The target is a DUF4364 family protein from a Clostridiaceae bacterium: MSNSQLPNAKLIILYILQKLPGISATDLMKQSIDSLYMDYFMFSQAKDELLRDHLMIESVRKGETRKNASGHPVALCDITPEGQSVLNRLLPTLPTAALSYLTAEASKSVINIKKSTEIRAYFEPDADGHYNVHMILKEGERIVANITLNAPTERIAEQMCTRWKSATSDIYATLINQLSEST

The starting nanobody, numbered sequentially along its chain, is: QVQLVESGGGLVQTGDSLRLSCAASGRTFSRSTAGWFRQAPGKERELVAAINWSTGSSYYADFAKGRFTISRDNAKNMLYLRMSSLKPEDTAVYYCAADVKERIGGRGKLILYWGQGTQVTVSS

This is the structural model for those sequences.
């Protein structure tokens, strides 16, 4: 890759971090590469250098259930004060077309993140002394899952709600894989 | 369909050299970036070296500079990594990778392809 492209790649990553605080490492990669101003190799180099130079940080939230390609919990990314200072000083050096694209895409992503994952679970008794357990996953207004199961006891209903909230992605993926398997 | 197959890994001693090879089917490397990643036990996968197939421009991670050389052979559609002055901390599974532009829904997108990996073990 050209050395002139690496400084722009770093600024693009910092810009995305400024606009989308706490973006996942996976989403950061996707948005950076979808800009078409860098490929995966340039992204990897730029991110490593930003981390090394303390211009960005990664952290794993308590209870994170999503896994990255290495099998580890997904990290969330943030710009540091040092990174913000670098971005503020050097942002005018980005090509105008790149900045216009990033501004438009960041606005779309902020809206999507604000409408992003809603995980709900609750239960209610039924007429037979059992419990209806409701497990819901939404992305914005889109219902991704809306599951109702009957549980024989309050203890089981409560455990199902707790497990849904703590392991939503794994449970949903298991259901999809089982139900979409070819015969 | 794109397939990447690595070879050349093995057990070597500190200070030895080793050459890794990656064979690709079809046009995997044309107008793309190709390179090598590695993953040691308990660590994240990290970039080792990359080469722009069209220009031959290359990049190396800091730990690889001066010891590793990435190269390509257009006629054979082969990617290489020559590793010299090997250290125990170079012990890892090494993966060949390539970014390939694909058309998805009428839009060109870069798709990253991985090989299955080859083990390199450097003993004291």

All structures and binding effects here are computed, and would need confirming by experiment.

## Trial 1

We begin with A50F+Y59V+L110M, and predicted affinity is lower. In the starting design, CDR2 residues A50 and Y59 rest against the target's F41 and Q45 respectively, while L110 in CDR3 lies against its D39. The variant cannot be docked reliably, so we cannot tell which swap is responsible. The starting design remains the incumbent, our best so far.

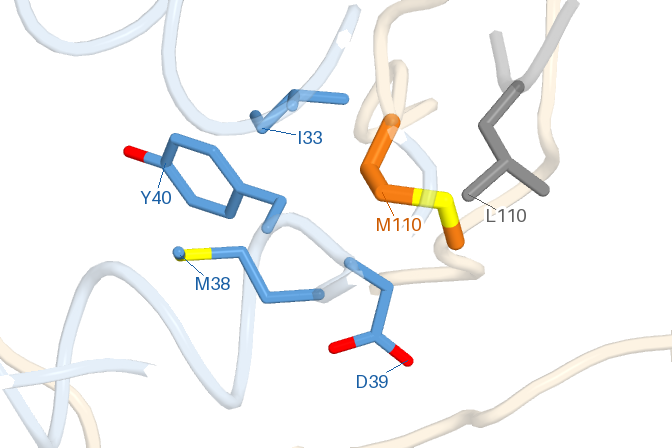
L110M, overlaid on the earlier pose near I33, M38, D39 and Y40, with the old side chain gray, the new one orange and target residues blue. Each close-up shows one of several predicted models, with close polar atoms joined by dashes; the discussion ignores those that don't recur across predictions.

## Trial 2

D99R, on its own, is inferior by the score. The binder's D99, in CDR3, sits close to the like charge of the target's D39, packs against it and F41, and hydrogen-bonds to the backbone of Y40. Arginine could in principle turn that repulsion into attraction, yet no dependable pose emerges. Perhaps it is too long for the space.

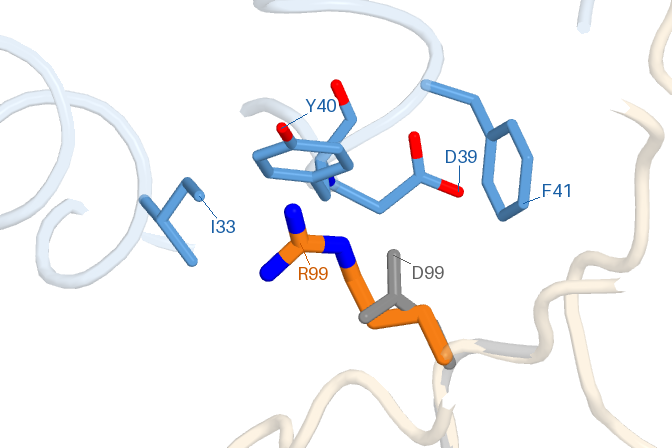
D99R, overlaid on the earlier pose beside target I33, D39, Y40 and F41.

## Trial 3

With A98L+R107Y, both in CDR3, predicted affinity is lower. The original residues only graze the target, A98 at F41 and R107 at D34. The variant's placement is uncertain, and those light contacts do not explain the loss.

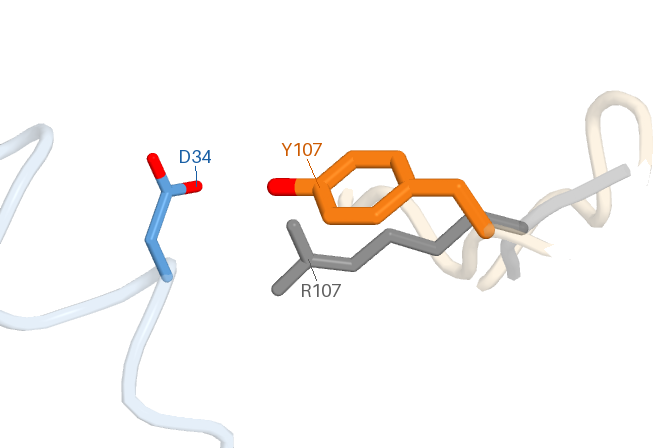
R107Y, overlaid on the earlier pose near target D34.

## Trial 4

Next comes T33P+A50T+K109G, which is inferior by the score. The binder's T33, in CDR1, hydrogen-bonds to the target's D39 and, like A50, touches F41; K109 in CDR3 has no lasting partner. Proline lacks threonine's hydroxyl and constrains the backbone, but with three swaps and no trustworthy pose, it is only a suspect.

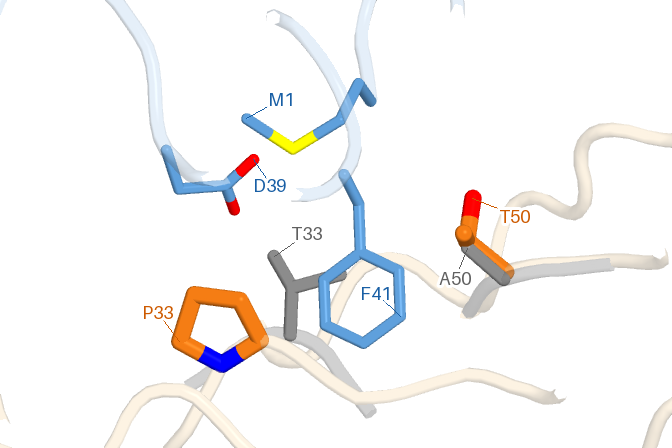
T33P+A50T, overlaid on the earlier pose with target M1, D39 and F41.

## Trial 5

For A50Y+G108L, predicted affinity is higher. Where alanine reached only the target's F41, Y50 packs against both F41 and Q45 and hydrogen-bonds to Q45. Tyrosine plausibly suits this spot because it offers a broad ring to the phenylalanine and a polar group to the glutamine.

In CDR3, G108 had no regular contact, and leucine now brushes the target's L36. The pose also shifts, so the credit is hard to divide. Both swaps enter the incumbent.

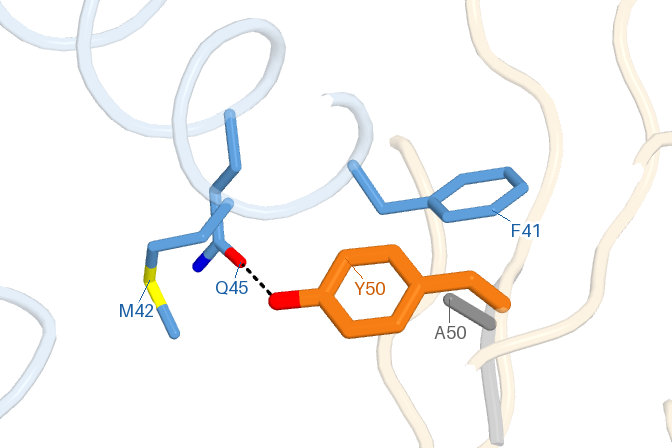
A50Y with target F41, M42 and Q45.

## Trial 6

G35S+Y59L is far inferior by the score. The binder's G35, in CDR1, just reaches the target's F41, and Y59 lies against Q45. Serine adds a side chain where there may be little room, and leucine puts pure hydrocarbon beside a polar amide. Either could hurt, but the model finds no convincing pose to check.

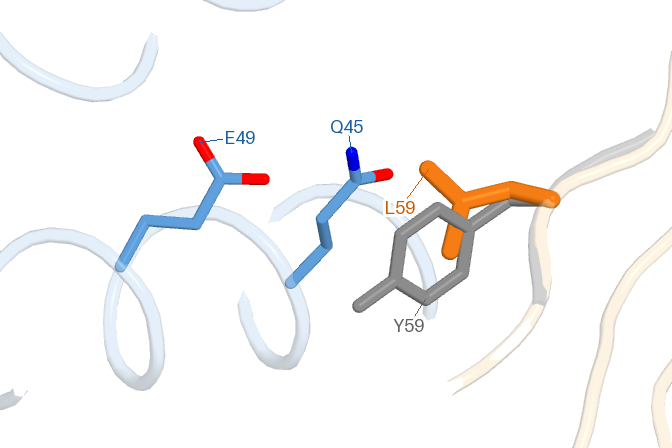
Y59L, overlaid on the earlier pose near target Q45 and E49.

## Trial 7

Under A34M+Y50A+S58T, predicted affinity is lower. Back at alanine, position 50 still touches the target's F41 but gives up its packing and hydrogen bond with Q45. M34 in CDR1 skims F41 just as alanine did, and position 58 in CDR2 stays unengaged. The binder's D99 gains packing against the target's Y40, but losing the tyrosine probably matters more.

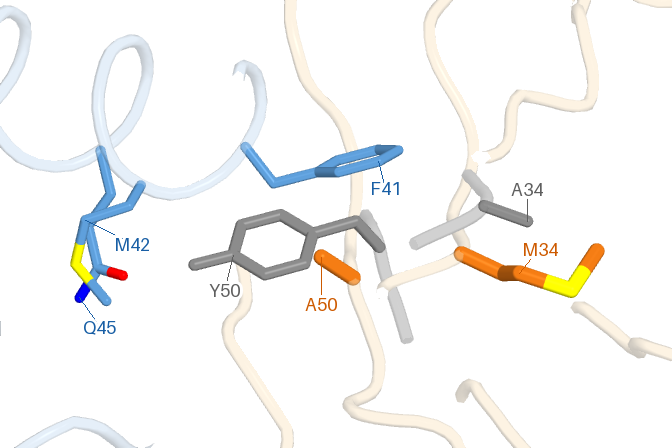
Y50A+A34M with target F41, M42 and Q45.

## Trial 8

The single swap Y50L leaves predicted affinity much lower. Leucine has neither the ring that lay against the target's F41 and Q45 nor a group able to hydrogen-bond to Q45, and no reliable pose is found. Here position 50 is isolated, and hydrophobic bulk alone appears to be a poor substitute for tyrosine.

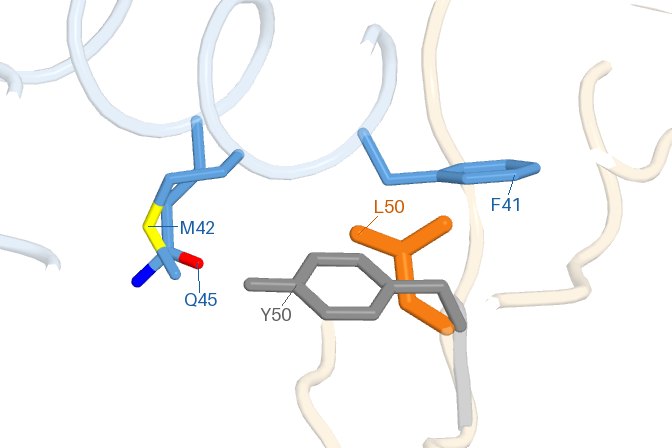
Y50L, overlaid on the earlier pose with target F41, M42 and Q45.

## Trial 9

Y59S proves superior by the score. In CDR2, tyrosine's packing against the target's Q45 gives way to a hydrogen bond from serine. With Y50 already against that glutamine, a small polar neighbor may fit more comfortably than a second large ring. S59 joins the incumbent.

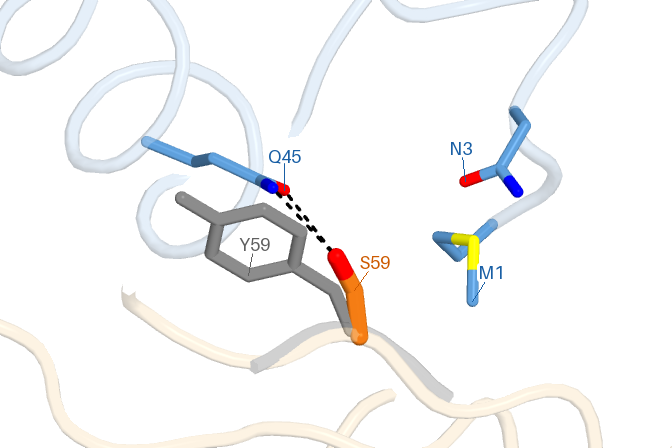
Y59S near target M1, N3 and Q45, with the old binder overlaid on the new pose.

## Trial 10

Now take S32N+A34M+D99S: predicted affinity is higher. In CDR1, position 32 stays out of steady contact and position 34 still only grazes the target's F41. S99 keeps the packing against the target's D39 and F41, loses the hydrogen bond to the Y40 backbone, and no longer sets one negative charge beside another.

That relief is the likeliest explanation, although D99S is not tested alone. Elsewhere, the binder's L112 gains packing on F41, while S59 loses its hydrogen bond to Q45. All three swaps are carried forward.

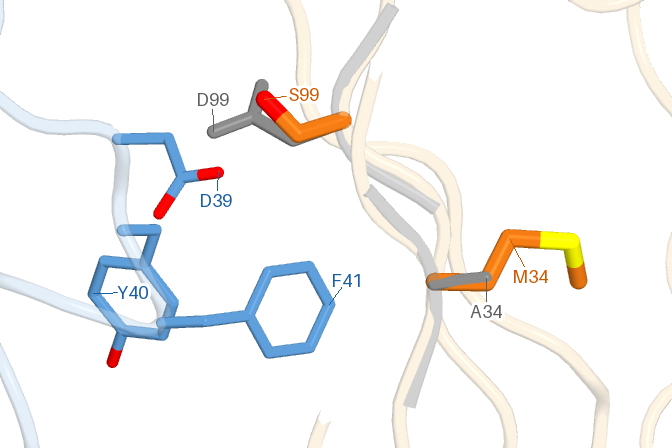
D99S+A34M with target D39, Y40 and F41.

## Trial 11

The combination Y50A+S58T+S59Y is far inferior by the score. Y59 packs against the target's Q45, where serine only lightly met Q45 and N3, but A50 retains just F41, and T58 finds no stable partner. In the framework, the binder's L47 gains contact with F41, while its R45 loses a backbone hydrogen bond to the target's S70. A tyrosine at 59 seems unable to stand in for one at 50.

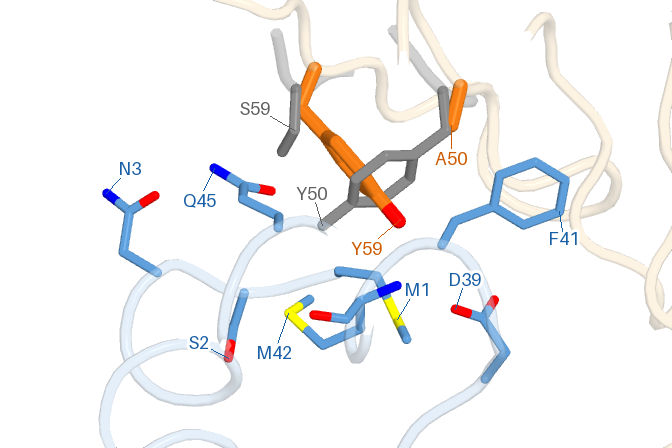
S59Y+Y50A with target residues including N3, F41, M42 and Q45.

## Trial 12

With S59N+S99F+L112I, predicted affinity is much lower. The incumbent's S59 lightly touches the target's N3 and Q45, S99 sits against D39 and F41, and L112 in CDR3 rests on Y40 and F41. The variant has no credible pose. Phenylalanine may crowd position 99, as arginine may have done, though the other swaps could contribute.

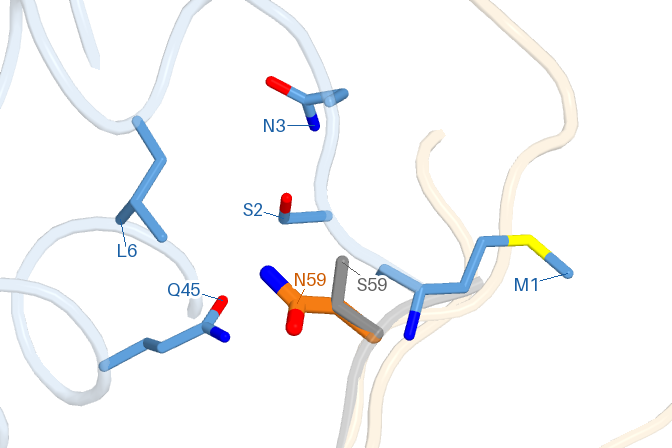
S59N, overlaid on the earlier pose near target residues including N3, L6 and Q45.

## Trial 13

T33Y+Y50H+L112I comes out inferior by the score. Y33 packs against the target's D39 and F41 but lacks threonine's hydrogen bond to D39. H50 keeps the F41 contact and the Q45 hydrogen bond, without packing against Q45. I112 touches Y40 and F41 as leucine did.

The binder's S59 and S99 gain hydrogen bonds to Q45 and D39 respectively, while its framework E44 and R45 lose theirs to the target's S70. The new bonds apparently do not repay the losses, and no single swap can be blamed.

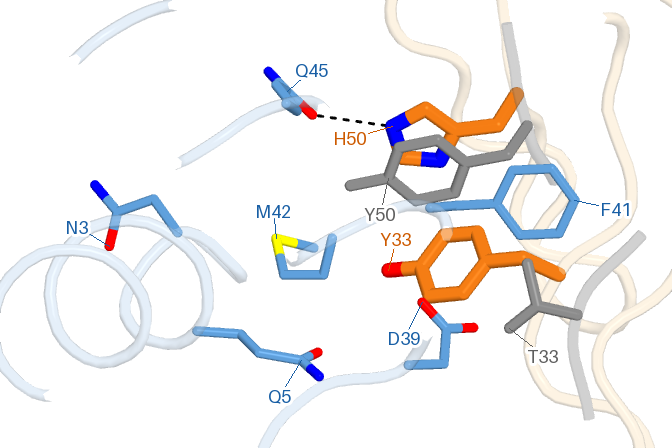
Y50H+T33Y with target residues including D39, F41, M42 and Q45.

## Trial 14

When S59Y is made alone, predicted affinity is lower. Tyrosine packs against the target's Q45 more fully than serine, yet the binder's E44 and R45 lose their hydrogen bonds to the target's S70. Serine therefore wins this comparison even without its Q45 hydrogen bond, suggesting that its small size matters. The loss is milder than in trial 11, consistent with an added cost there from removing Y50.

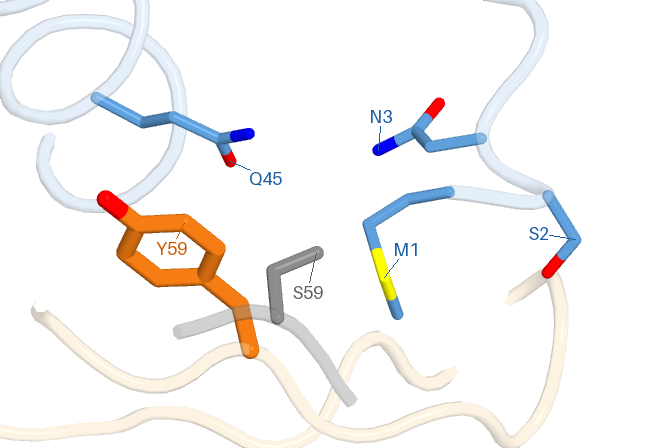
S59Y with target M1, S2, N3 and Q45.

## Trial 15

L110F leaves predicted affinity essentially unchanged. In the incumbent, this CDR3 leucine lies against the target's I33, L36 and D39. Phenylalanine keeps those partners and reaches M38, while the backbone hydrogen bond from the binder's R45 to the target's S70 disappears. This largely hydrophobic patch seems to accept either side chain, and the incumbent keeps leucine.

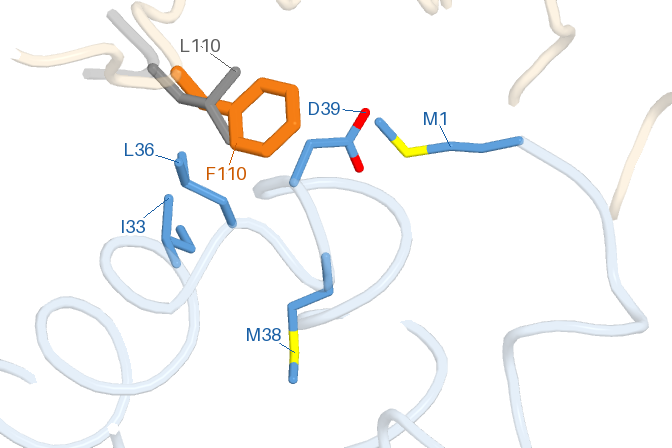
L110F with target residues including I33, L36, M38 and D39.

## Trial 16

N52K+L110F is about level with the incumbent by the score. In CDR2, N52 had no steady partner, and the longer lysine hydrogen-bonds to the target's Q5. F110 again adds the target's M38, and the binder's R45 again loses S70. The new bond brings no evident benefit, perhaps because pinning down a flexible side chain has its own cost. Neither swap is kept.

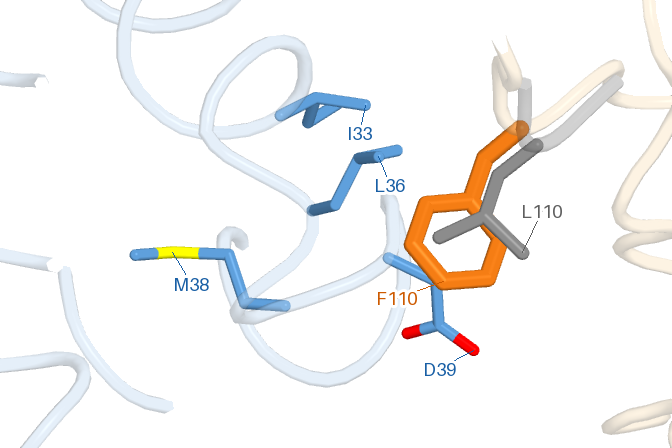
L110F near target I33, L36, M38 and D39, with the old binder overlaid on the new pose.

## Trial 17

For S58T+L110F, predicted affinity is about the same. T58 just brushes the target's M1, where serine had no regular contact, and F110 once more extends to M38. The binder's E44 and R45 both lose their hydrogen bonds to the target's S70, so losing those need not be costly. The incumbent stands.

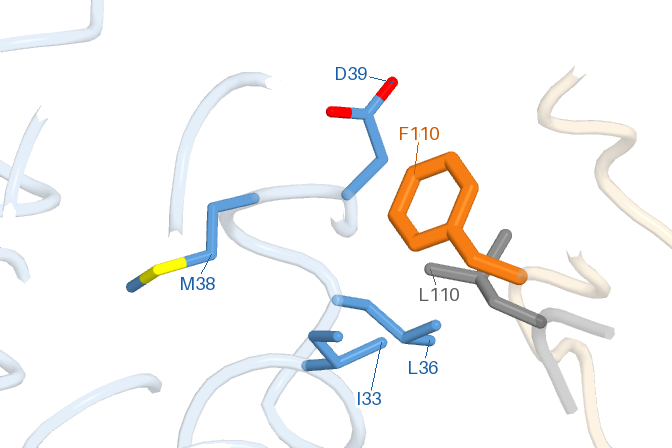
L110F with target I33, L36, M38 and D39.

## Trial 18

A97M+L108V+L112G, all in CDR3, is far inferior by the score. M97 adds the target's Y40 to alanine's contact with F41, and the binder's L47 also picks up F41. However, V108 barely reaches the target's L36, which leucine packed against, and G112 abandons Y40 and F41. Stripping away this hydrophobic cover is the probable cost, though the swaps are not separated.

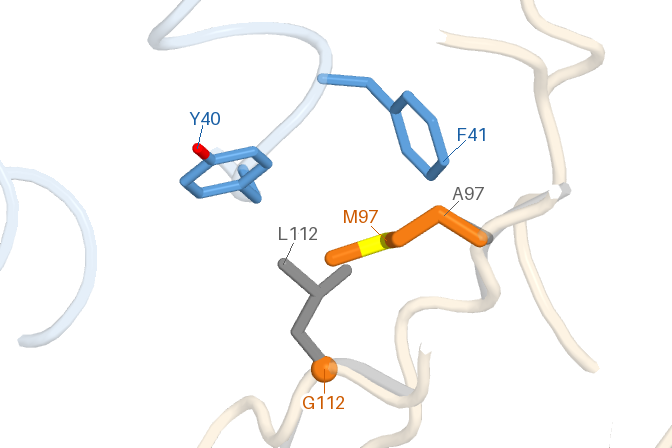
A97M+L112G with target Y40 and F41.

## The resulting design

The best design comes from trial 10 and carries S32N+A34M+A50Y+Y59S+D99S+G108L. Its predicted affinity is much higher than the starting design's, and its interface is modelled with moderate confidence.

Its sequence is: QVQLVESGGGLVQTGDSLRLSCAASGRTFSRNTMGWFRQAPGKERELVAYINWSTGSSSYADFAKGRFTISRDNAKNMLYLRMSSLKPEDTAVYYCAASVKERIGGRLKLILYWGQGTQVTVSS

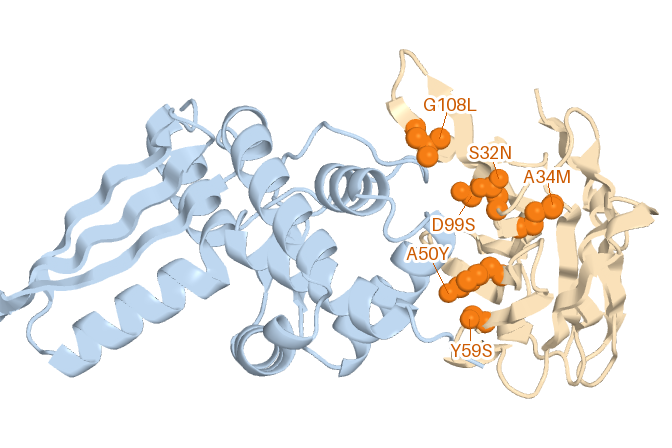
The whole final complex, with the target pale blue, the binder pale orange and side chains that differ from the start as orange spheres.

## What the target wants

The predictions favor a binder that covers the target's aromatic pair, Y40 and F41. The binder's F37 and L112 meet both, W114 meets Y40, and T33, Y50, A97 and S99 gather around F41. Alongside, L108 and L110 supply hydrophobic contact with the target's L36, and phenylalanine serves about equally well at 110.

Near the target's Q45, the favored arrangement is tyrosine at binder position 50, for both packing and hydrogen bonding, with a small serine at 59. Beside the target's D39, the best design keeps the hydrogen-bonding T33 and uses a small, neutral serine at 99.

The framework contributes too, though it is never varied here. The binder's E44 hydrogen-bonds to the target's N68, S70 and H72, its L47 lies against the target's S44 and Q45, and its D62 forms a salt bridge with the target's R52.

The clearest things to avoid, by these predictions, are leucine at 50, arginine at 99 and tyrosine at 59 alongside Y50. Combined swaps also caution against phenylalanine at 99 and against trimming the leucines at 108 and 112. Extra contacts at the edge of the site do not by themselves raise predicted affinity.